Side-chain replacements in a minibinder for Mediator subunit 31

The target is Mediator of RNA polymerase II transcription subunit 31 from Wallemia mellicola.

Target sequence: MMEADMNTSEVKTEEPQDIPRLENRKKFEIELEFVQSLAHPFYLHALAQQGYFEKPEFINYLKYLNYWREREYVKFITYPHCLHNLDLLMEPSFREAIKHQDVIQALHRQQYSVWLDNKPPSDAETVQPK

Starting binder sequence: MSLRERLDRLLRRLKRASPREMNRVAIRIAREVKRARERGDMSNEEFAKVLARALEYKGQEATWVLLYKMRNGDASEEEVDRAHEERFGR

In silico complex, binder last:
């Protein structure tokens, strides 16, 4: 009977109660930071140059990151271009294209233009005429 | 008219396109690019330049429509519109 009380669920929960929460919080924070990094065109270029998009496991990870589009997760996204770029990265032909500087420069210019339209009031805004 | 000239006209038309016209023009660009690449008539560098112009002119949405149509060559214009609306809400 005590072996039944030591059932798999109790043994599996022998770890301190806070460890699963800390691991989940670390995973949440790491994945949030990574998915938002996809907004940075030069980082996308670096990933492409290093061959990450040639690795099937990395592509599967990118597909997994689409969960940040769900209502419970999207509210944490500060750089919405990251999700737009994630959409494009699902296309193999885009992954090939971002190896080329022309695409990276176009992303940079387009995202900068959107940033200017949405940025909060600050002194930095008065330096760049429209 | 050459491939380069046709694409240049379509990309300029994309730049001017209203939201209603955007998908139609992107679909036409996708058809030209897909055919050219299948024939070996467009390098990866030339393709990247087409995508760069689409990104600069209309951003990620038009570029996504272009890439979606390239991957789904048999998709009707209505299917492309539905996919775009489902993804972007427009």
């Amino acid at each position: 009977m005590m072996e039944a009380d030591m059932n798999t669920s109790e043994v599996k929960t022998e770890e301190p109660q806070d460890i699963p929460r800390l691991e989940n919080r670390k995973k949440f924070e790491i994945e949030l930071e990574f998915v938002q990094s996809l907004a940075h065109p030069f980082y996308l270029h670096a990933l492409a140059q290093q061959g990450y998009f040639e690795k099937p496991e990395f592509i599967n990870y990118l597909k997994y990151l689409n969960y940040w589009r769900e209502r419970e997760y999207v509210k944490f996204i500060t750089y919405p271009h990251c999700l737009h770029n994630l959409d494009l990265l699902m296309e193999p032909s885009f992954r090939e294209a971002i190896k080329h500087q022309d695409v990276i420069q176009a992303l940079h210019r387009q995202q900068y233009s959107v940033w200017l339209d949405n940025k909060p009031p600050s002194d930095a805004e008065t330096v760049q005429p429209k | 008219m050459s491939l380069r000239e046709r694409l240049d006209r379509l990309l300029r038309r994309l730049k001017r396109a209203s939201p209603r016209e955007m998908n139609r023009v992107a679909i036409r660009i996708a058809r030209e690019v897909k055919r050219a690449r299948e024939r070996g008539d467009m390098s990866n560098e030339e393709f990247a330049k087409v995508l760069a112009r689409a990104l600069e002119y209309k951003g990620q949405e038009a570029t996504w429509v272009l890439l979606y149509k390239m991957r789904n060559g048999d998709a009707s214009e209505e299917e492309v519109d539905r996919a775009h609306e489902e993804r972007f809400g427009r």

All structures and outcomes here are computed rather than measured, so real binding may differ.

What happens when the starting binder, the first reference, takes p.Glu45Asp, p.Gln60Ser and p.Leu67Asn? On the target, Glu45 grazes His100, Gln60 hydrogen-bonds to His81 and Asn85 and rests against His84 and Leu88, and Leu67 lies against Glu91 and Phe94. The set is predicted to weaken binding greatly, with no reliable placement of the binder. A polar asparagine may suit target Phe94 poorly, though the three effects cannot be separated.

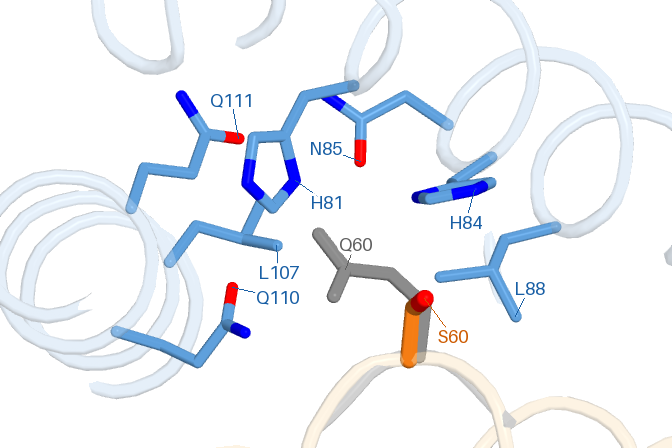
Binder p.Gln60Ser overlaid on the reference pose near target His81, His84, Asn85 and Leu88, with the old side chain gray, the new one orange and target residues blue. These views use one predicted model apiece and draw its polar contacts as dashes; some don't hold up in repeat predictions, and the text doesn't count them.

How do p.Asn44Glu and p.Leu51Ile, both in binder helix 3, fare? Asn44 touches and hydrogen-bonds to target Glu96, while Leu51 only just reaches target Phe94, Ala97 and Val103. This variant is predicted to bind more tightly and becomes the reference. Glu44 merely brushes target His100, but Ile51 settles against all three hydrophobic residues. Isoleucine branches closer to the backbone and may fit this patch better, although neither replacement is tested alone.

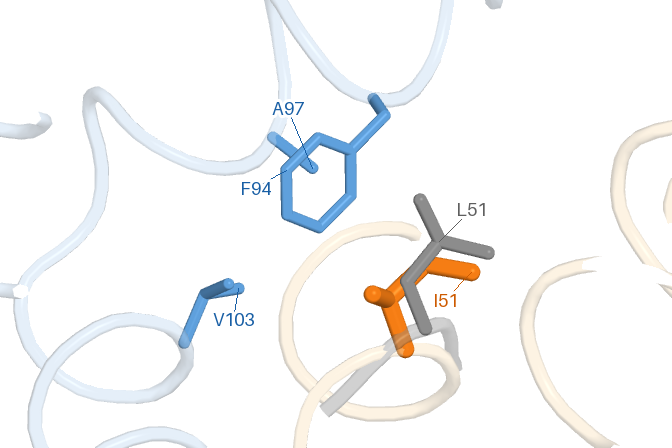
Binder p.Leu51Ile with target Phe94, Ala97 and Val103.

What follows from p.Leu14Lys, p.Arg71Lys and p.Phe88Leu? Leu14 in helix 1 has no lasting target contact, Arg71 in helix 4 forms a salt bridge with target Glu91, and Phe88 in helix 5 skims target His84 and Asp87. The round is computed to be highly unfavorable and yields no trustworthy complex. Lysine may not reproduce arginine's pairing geometry, and a charge at position 14 could disturb the binder's fold.

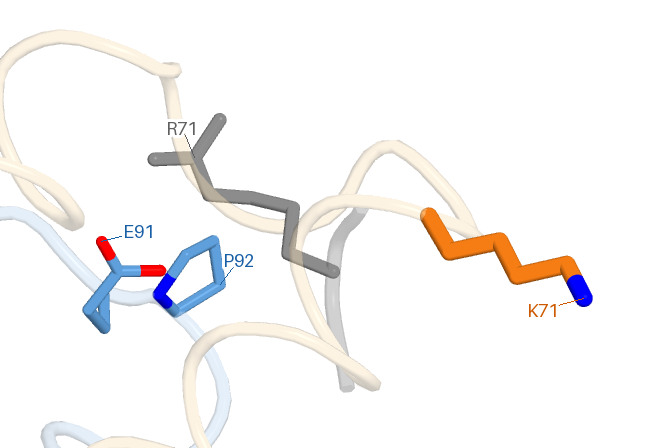
Binder p.Arg71Lys overlaid on the reference pose beside target Glu91 and Pro92.

Do p.Met22Glu, p.Ala30Gly and p.Gln60Ser help or hurt? Met22 and Ala30 in helix 2 make no consistent target contact. Gln60 in helix 4 now hydrogen-bonds to target His81, Asn85, Gln110 and Gln111 and touches His84 and Leu88. The combination is predicted to strengthen binding, and all three replacements are carried forward. Ser60 keeps only target Leu88, which binder Trp64 ceases to touch, so the contacts do not explain the gain. In hindsight, Ser60 seems an unlikely cause of the first round's loss.

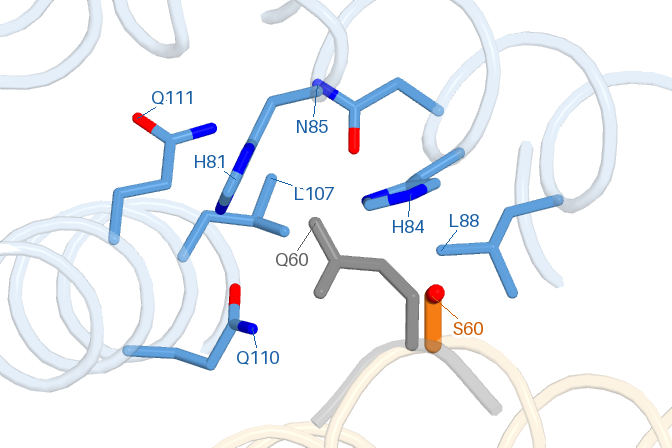
Binder p.Gln60Ser with target His81, His84, Asn85, Leu88, Gln110 and Gln111.

What is the effect of p.Glu44Arg with p.Leu67Val? Glu44 lightly touches target His100, and Leu67 in helix 4 leans on target Glu91 and Phe94. The pair is predicted to weaken binding sharply, leaving the binder's position uncertain. Valine may be too short to reach Phe94, although the charge reversal could also contribute.

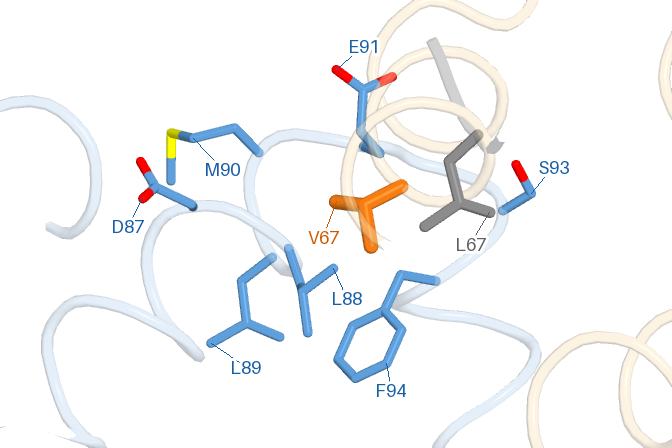
Binder p.Leu67Val overlaid on the reference pose near target Leu88, Glu91 and Phe94.

How does the binder respond to p.Leu55Asn, p.Leu67Asn and p.Tyr68Arg? Leu55 in helix 3 sits against target Ala106 and Leu107, Leu67 meets target Glu91 and Phe94, and Tyr68 grazes that same glutamate. It is predicted to bind far more weakly, and no dependable arrangement emerges. Asparagine is near leucine in size, but its amide needs hydrogen-bond partners that these largely nonpolar spots probably lack.

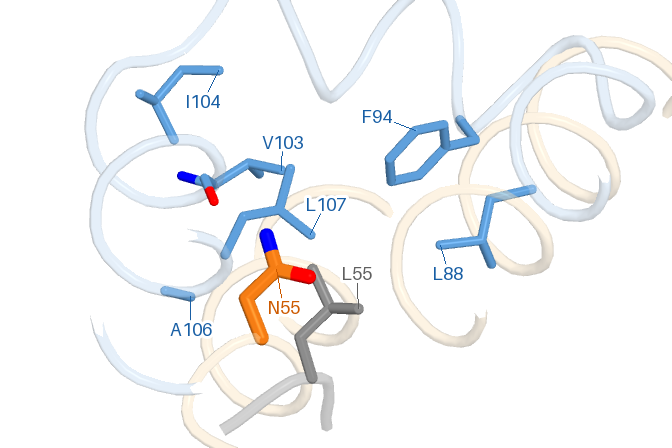
Binder p.Leu55Asn overlaid on the reference pose near target Val103, Ala106 and Leu107.

What about p.Glu44Arg, p.Leu55Arg and p.Tyr68Asn? Leu55 covers target Ala106 and Leu107, while Glu44 and Tyr68 make marginal contact with target His100 and Glu91, respectively. The result is computed to be strongly unfavorable, without a credible docked structure. Burying arginine's charge among hydrophobic residues is a likely cost, consistent with position 55 needing a nonpolar side chain.

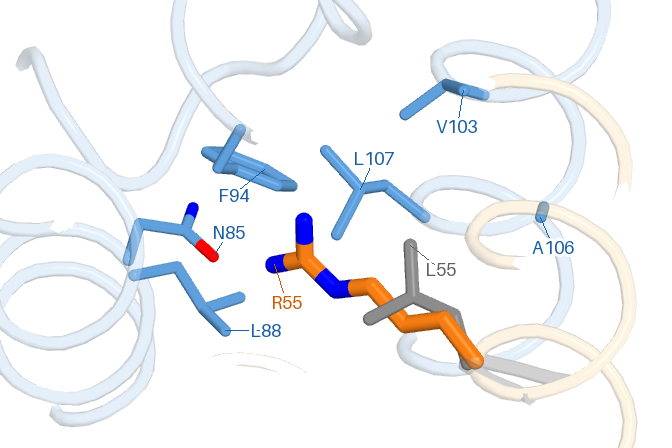
Binder p.Leu55Arg overlaid on the reference pose near target Phe94, Ala106 and Leu107.

Which way do p.Glu45Gln and p.Ala48Met move the prediction? Both sit in helix 3 by target His100, which Glu45 brushes and Ala48 rests against. They are predicted to weaken binding substantially. Gln45 has no stable partner, while Met48 reaches target Ala97, His100 and Val103. However, binder Lys49 and Ala52 lose target Asp102, breaking the lysine's salt bridge, and binder Ile51 loses target Phe94. The longer methionine may act as a wedge, gaining contacts at its neighbors' expense.

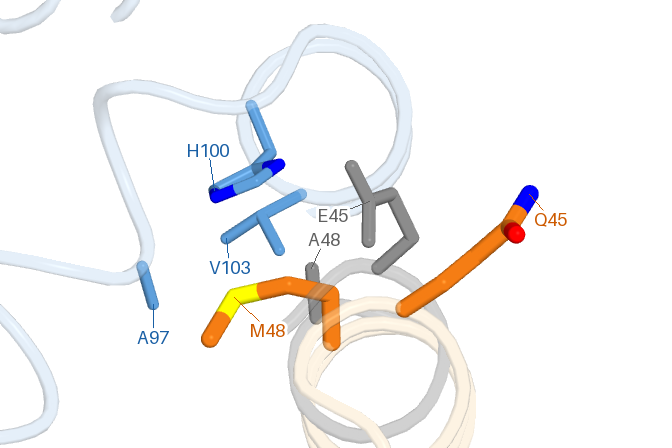
Binder p.Ala48Met and p.Glu45Gln with target Ala97, His100 and Val103.

What comes of p.Trp64Phe, p.Leu67Tyr and p.Phe88His? Trp64 and Phe88 both lie against target Asp87, and Leu67 against target Glu91 and Phe94. The variant is predicted to bind much more weakly and cannot be placed with confidence. Tyrosine may crowd the leucine's site, while the smaller rings could loosen packing around Asp87.

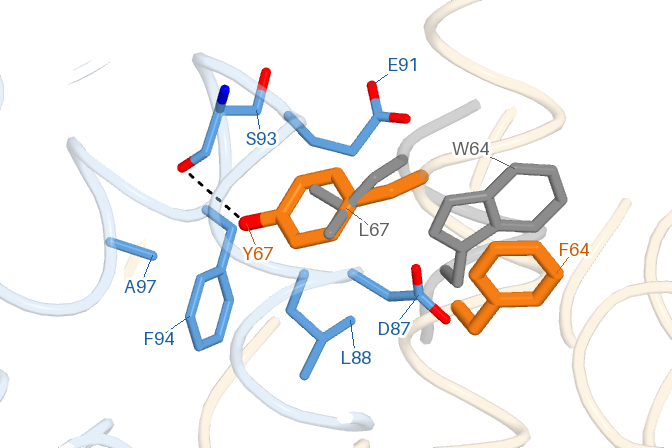
Binder p.Leu67Tyr and p.Trp64Phe with target Asp87, Leu88, Glu91 and Phe94.

How do p.Glu44Gln, p.Ala52Leu and p.Met70Phe compare with the reference? Ala52 in helix 3 abuts target Asp102, whereas Glu44 and Met70 scarcely reach target His100 and Ser93, respectively. They are computed to be very unfavorable, with no well-defined complex. As with position 48, there may be little room beyond an alanine, though the new ring at 70 could also interfere.

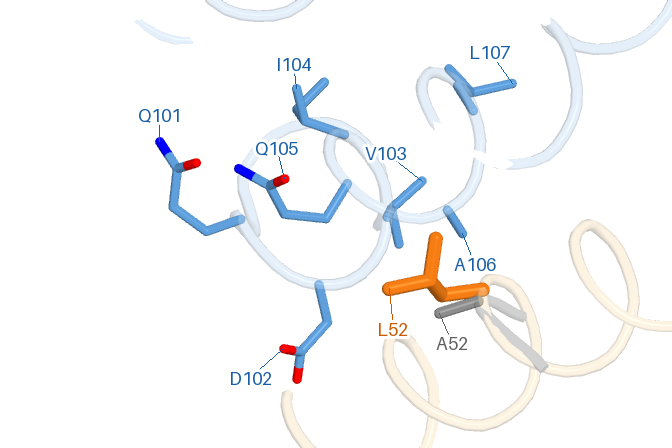
Binder p.Ala52Leu overlaid on the reference pose near target Asp102, Val103 and Ala106.

What do three valines, p.Glu45Val, p.Ile51Val and p.Leu67Val, do? Glu45 skims target His100, Ile51 fits against target Phe94, Ala97 and Val103, and Leu67 spans target Glu91 and Phe94. The trio is predicted to weaken binding markedly. Val45 and Val51 retain those partners, but Val67 keeps only Glu91. Losing Phe94 supports the idea that position 67 needs leucine's reach, although Val51 also offers less surface than isoleucine.

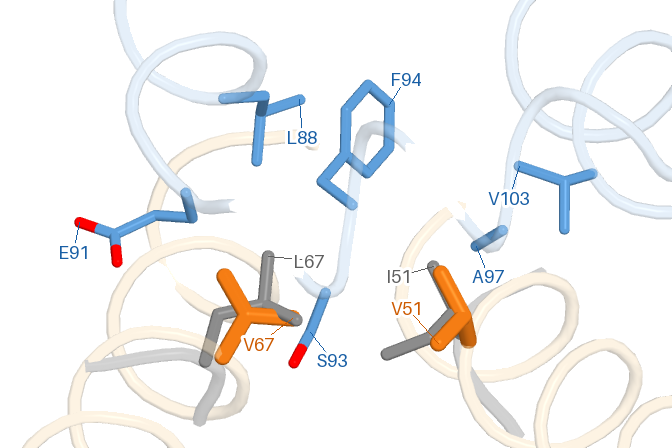
Binder p.Ile51Val and p.Leu67Val with target Glu91, Phe94, Ala97 and Val103.

Where do p.Glu45Asp, p.Phe47Lys and p.Ile51Leu lead? Along helix 3, Glu45 grazes target His100, Phe47 covers target Ser93, and Ile51 meets target Phe94, Ala97 and Val103. This binder is predicted to bind far more weakly, with its placement unresolved. Leu51 may undo the earlier gain, but it allowed an interface in the starting design, so trading an aromatic ring for charged lysine is a plausible further cause.

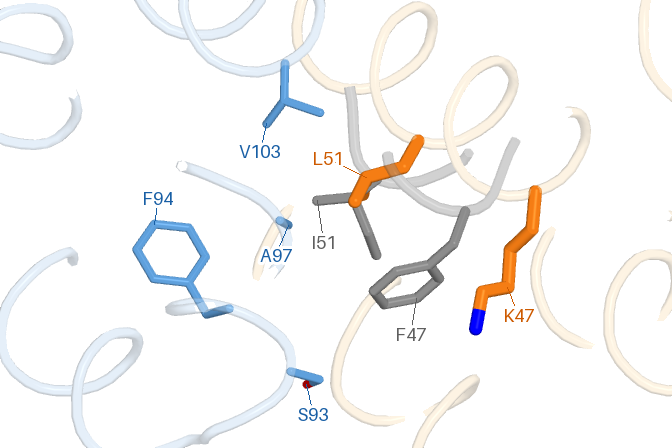
Binder p.Ile51Leu and p.Phe47Lys with target Ser93, Phe94, Ala97 and Val103.

What results from p.Phe47Tyr, p.Trp64Ile and p.Arg87Phe? Phe47 touches target Ser93, and Trp64 target Asp87. Binder Arg87 in helix 5 lies against target Asp87 in a salt bridge and hydrogen-bonds to target Asn66, close to the like-charged target Arg69. The set is computed to be highly unfavorable and gives no convincing binding mode. Phenylalanine can supply neither polar interaction, which probably accounts for part of the loss.

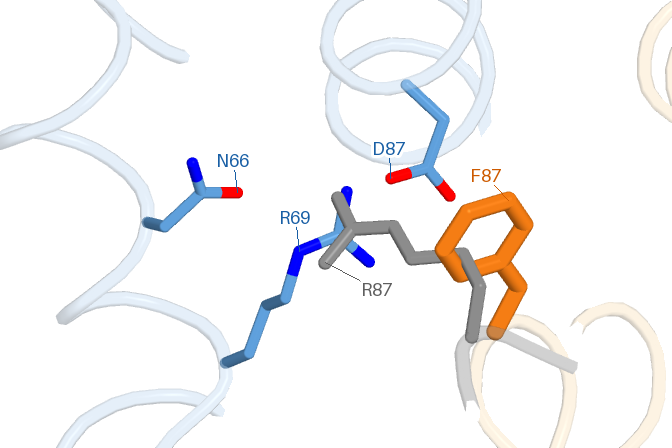
Binder p.Arg87Phe with target Asn66, Arg69 and Asp87.

How does the interface take p.Glu45Gln, p.Glu56Ser and p.Arg71His? Glu45 brushes target His100, Glu56 forms a salt bridge with target Arg109, and Arg71 forms one with target Glu91 while touching Pro92. These replacements are predicted to weaken binding greatly. Gln45 still brushes His100, and Ser56 only skims target Ala106 and Arg109. His71 touches and hydrogen-bonds to target Glu91 and Ser93, while binder Arg87 loses its bond to target Asn66. The new hydrogen bonds apparently cannot make up for two lost charge pairs.

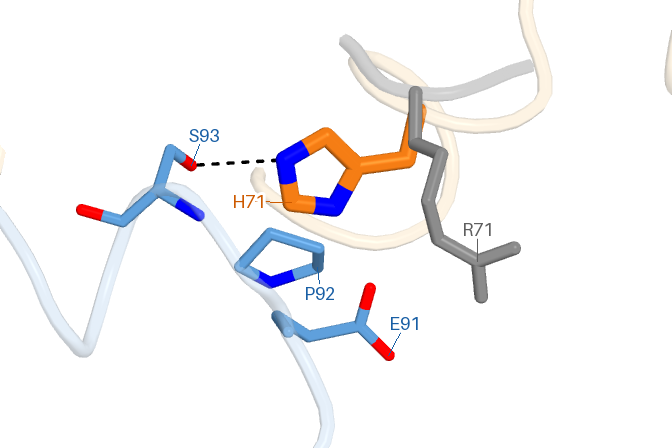
Binder p.Arg71His with target Glu91, Pro92 and Ser93.

What is expected of p.Glu45His, p.Leu67Ile and p.Arg71Ile? Glu45 just reaches target His100, Leu67 rests on target Glu91 and Phe94, and Arg71 pairs with target Glu91 and contacts Pro92. The variant is predicted to bind much more weakly, and its docking is unreliable. Ile71 cannot form the salt bridge, and the branching that seems to suit position 51 may fit poorly at 67.

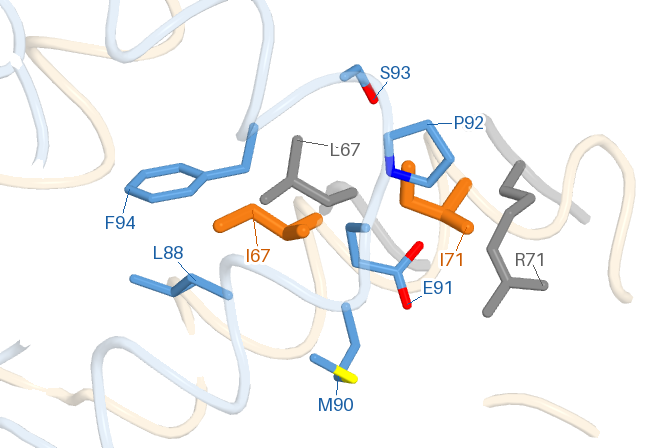
Binder p.Leu67Ile and p.Arg71Ile overlaid on the reference pose near target Glu91, Pro92 and Phe94.

Do p.Glu56Tyr and p.Phe88Trp change the picture? Glu56 pairs with target Arg109, and Phe88 leans on target Asp87. Together they are computed to be strongly unfavorable. The binder shifts, neither new ring holds a target contact, and binder Lys49 loses its salt bridge to target Asp102. Lost charge pairing, added bulk or both may drive the movement.

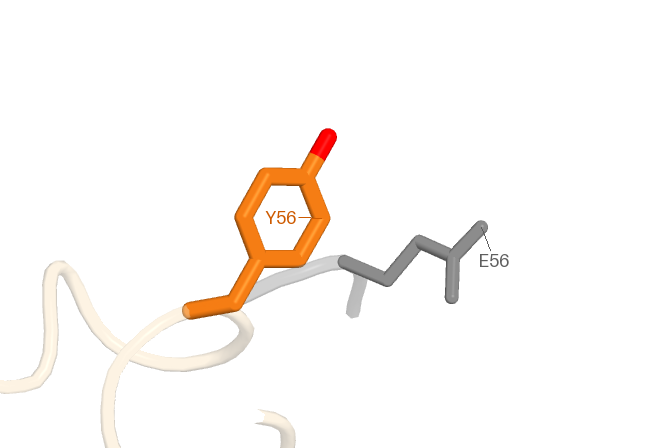
Binder p.Glu56Tyr, with the earlier binder overlaid on the new pose and no target residue near enough to draw.

What happens with p.Phe47Arg, p.Tyr68Gln and p.Arg87Glu? Phe47 lies on target Ser93, Tyr68 grazes target Glu91, and binder Arg87 bonds to target Asn66 and Asp87 near Arg69. The round is predicted to weaken binding severely, with no secure placement. Glutamate might attract target Arg69, but repulsion from Asp87 and the loss of the binder's Phe47 ring may outweigh that.

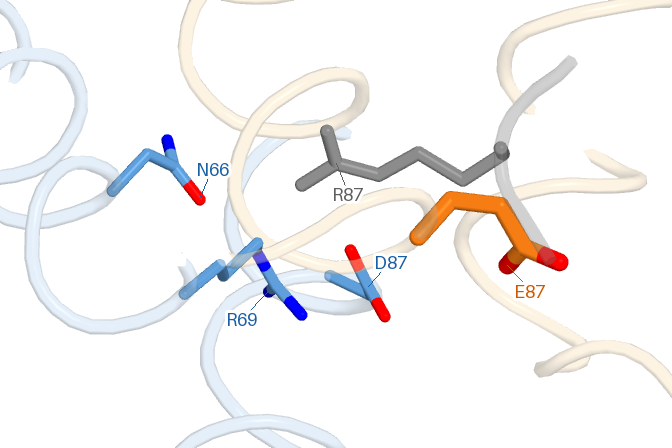
Binder p.Arg87Glu overlaid on the reference pose near target Asn66, Arg69 and Asp87.

The best design is the reference from the fourth round, carrying p.Met22Glu, p.Ala30Gly, p.Asn44Glu, p.Leu51Ile and p.Gln60Ser. It is predicted to bind far more tightly than the starting binder, with a confidently modelled interface.

Final binder sequence: MSLRERLDRLLRRLKRASPREENRVAIRIGREVKRARERGDMSEEEFAKVIARALEYKGSEATWVLLYKMRNGDASEEEVDRAHEERFGR

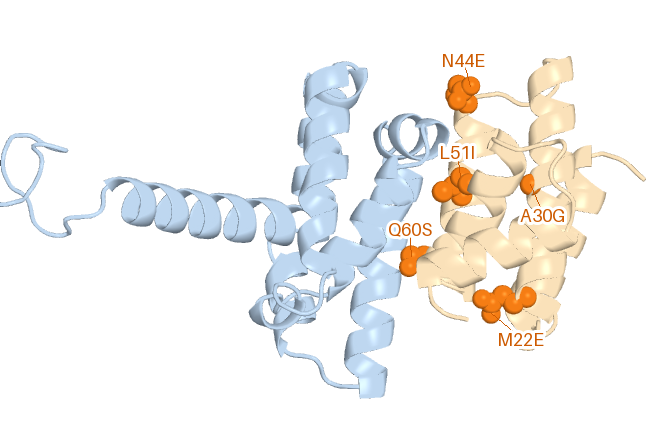
The whole final complex, with the target pale blue, the binder pale orange and side chains that differ from the start as orange spheres.

The predictions favor a closely fitted hydrophobic center on binder helices 3 and 4: isoleucine at 51 for target Phe94, Ala97 and Val103, leucine at 55 for target Ala106 and Leu107, and leucine at 67 for target Glu91 and Phe94. Alanines appear to suit positions 48 and 52, and serine suffices at 60. Aromatic binder residues flank this center, Phe47 on target Ser93, and Trp64 and Phe88 on target Asp87.

They also favor complementary charges, with binder Lys49, Glu56, Arg71 and Arg87 pairing with target Asp102, Arg109, Glu91 and Asp87, respectively. Because every round combines replacements, each single-position preference is an inference. With that caution, the predictions argue against polar side chains at 55 or 67, a shorter or reshaped one at 67, bulk at 48 or 52, positive charge at 47, and giving up the salt bridges.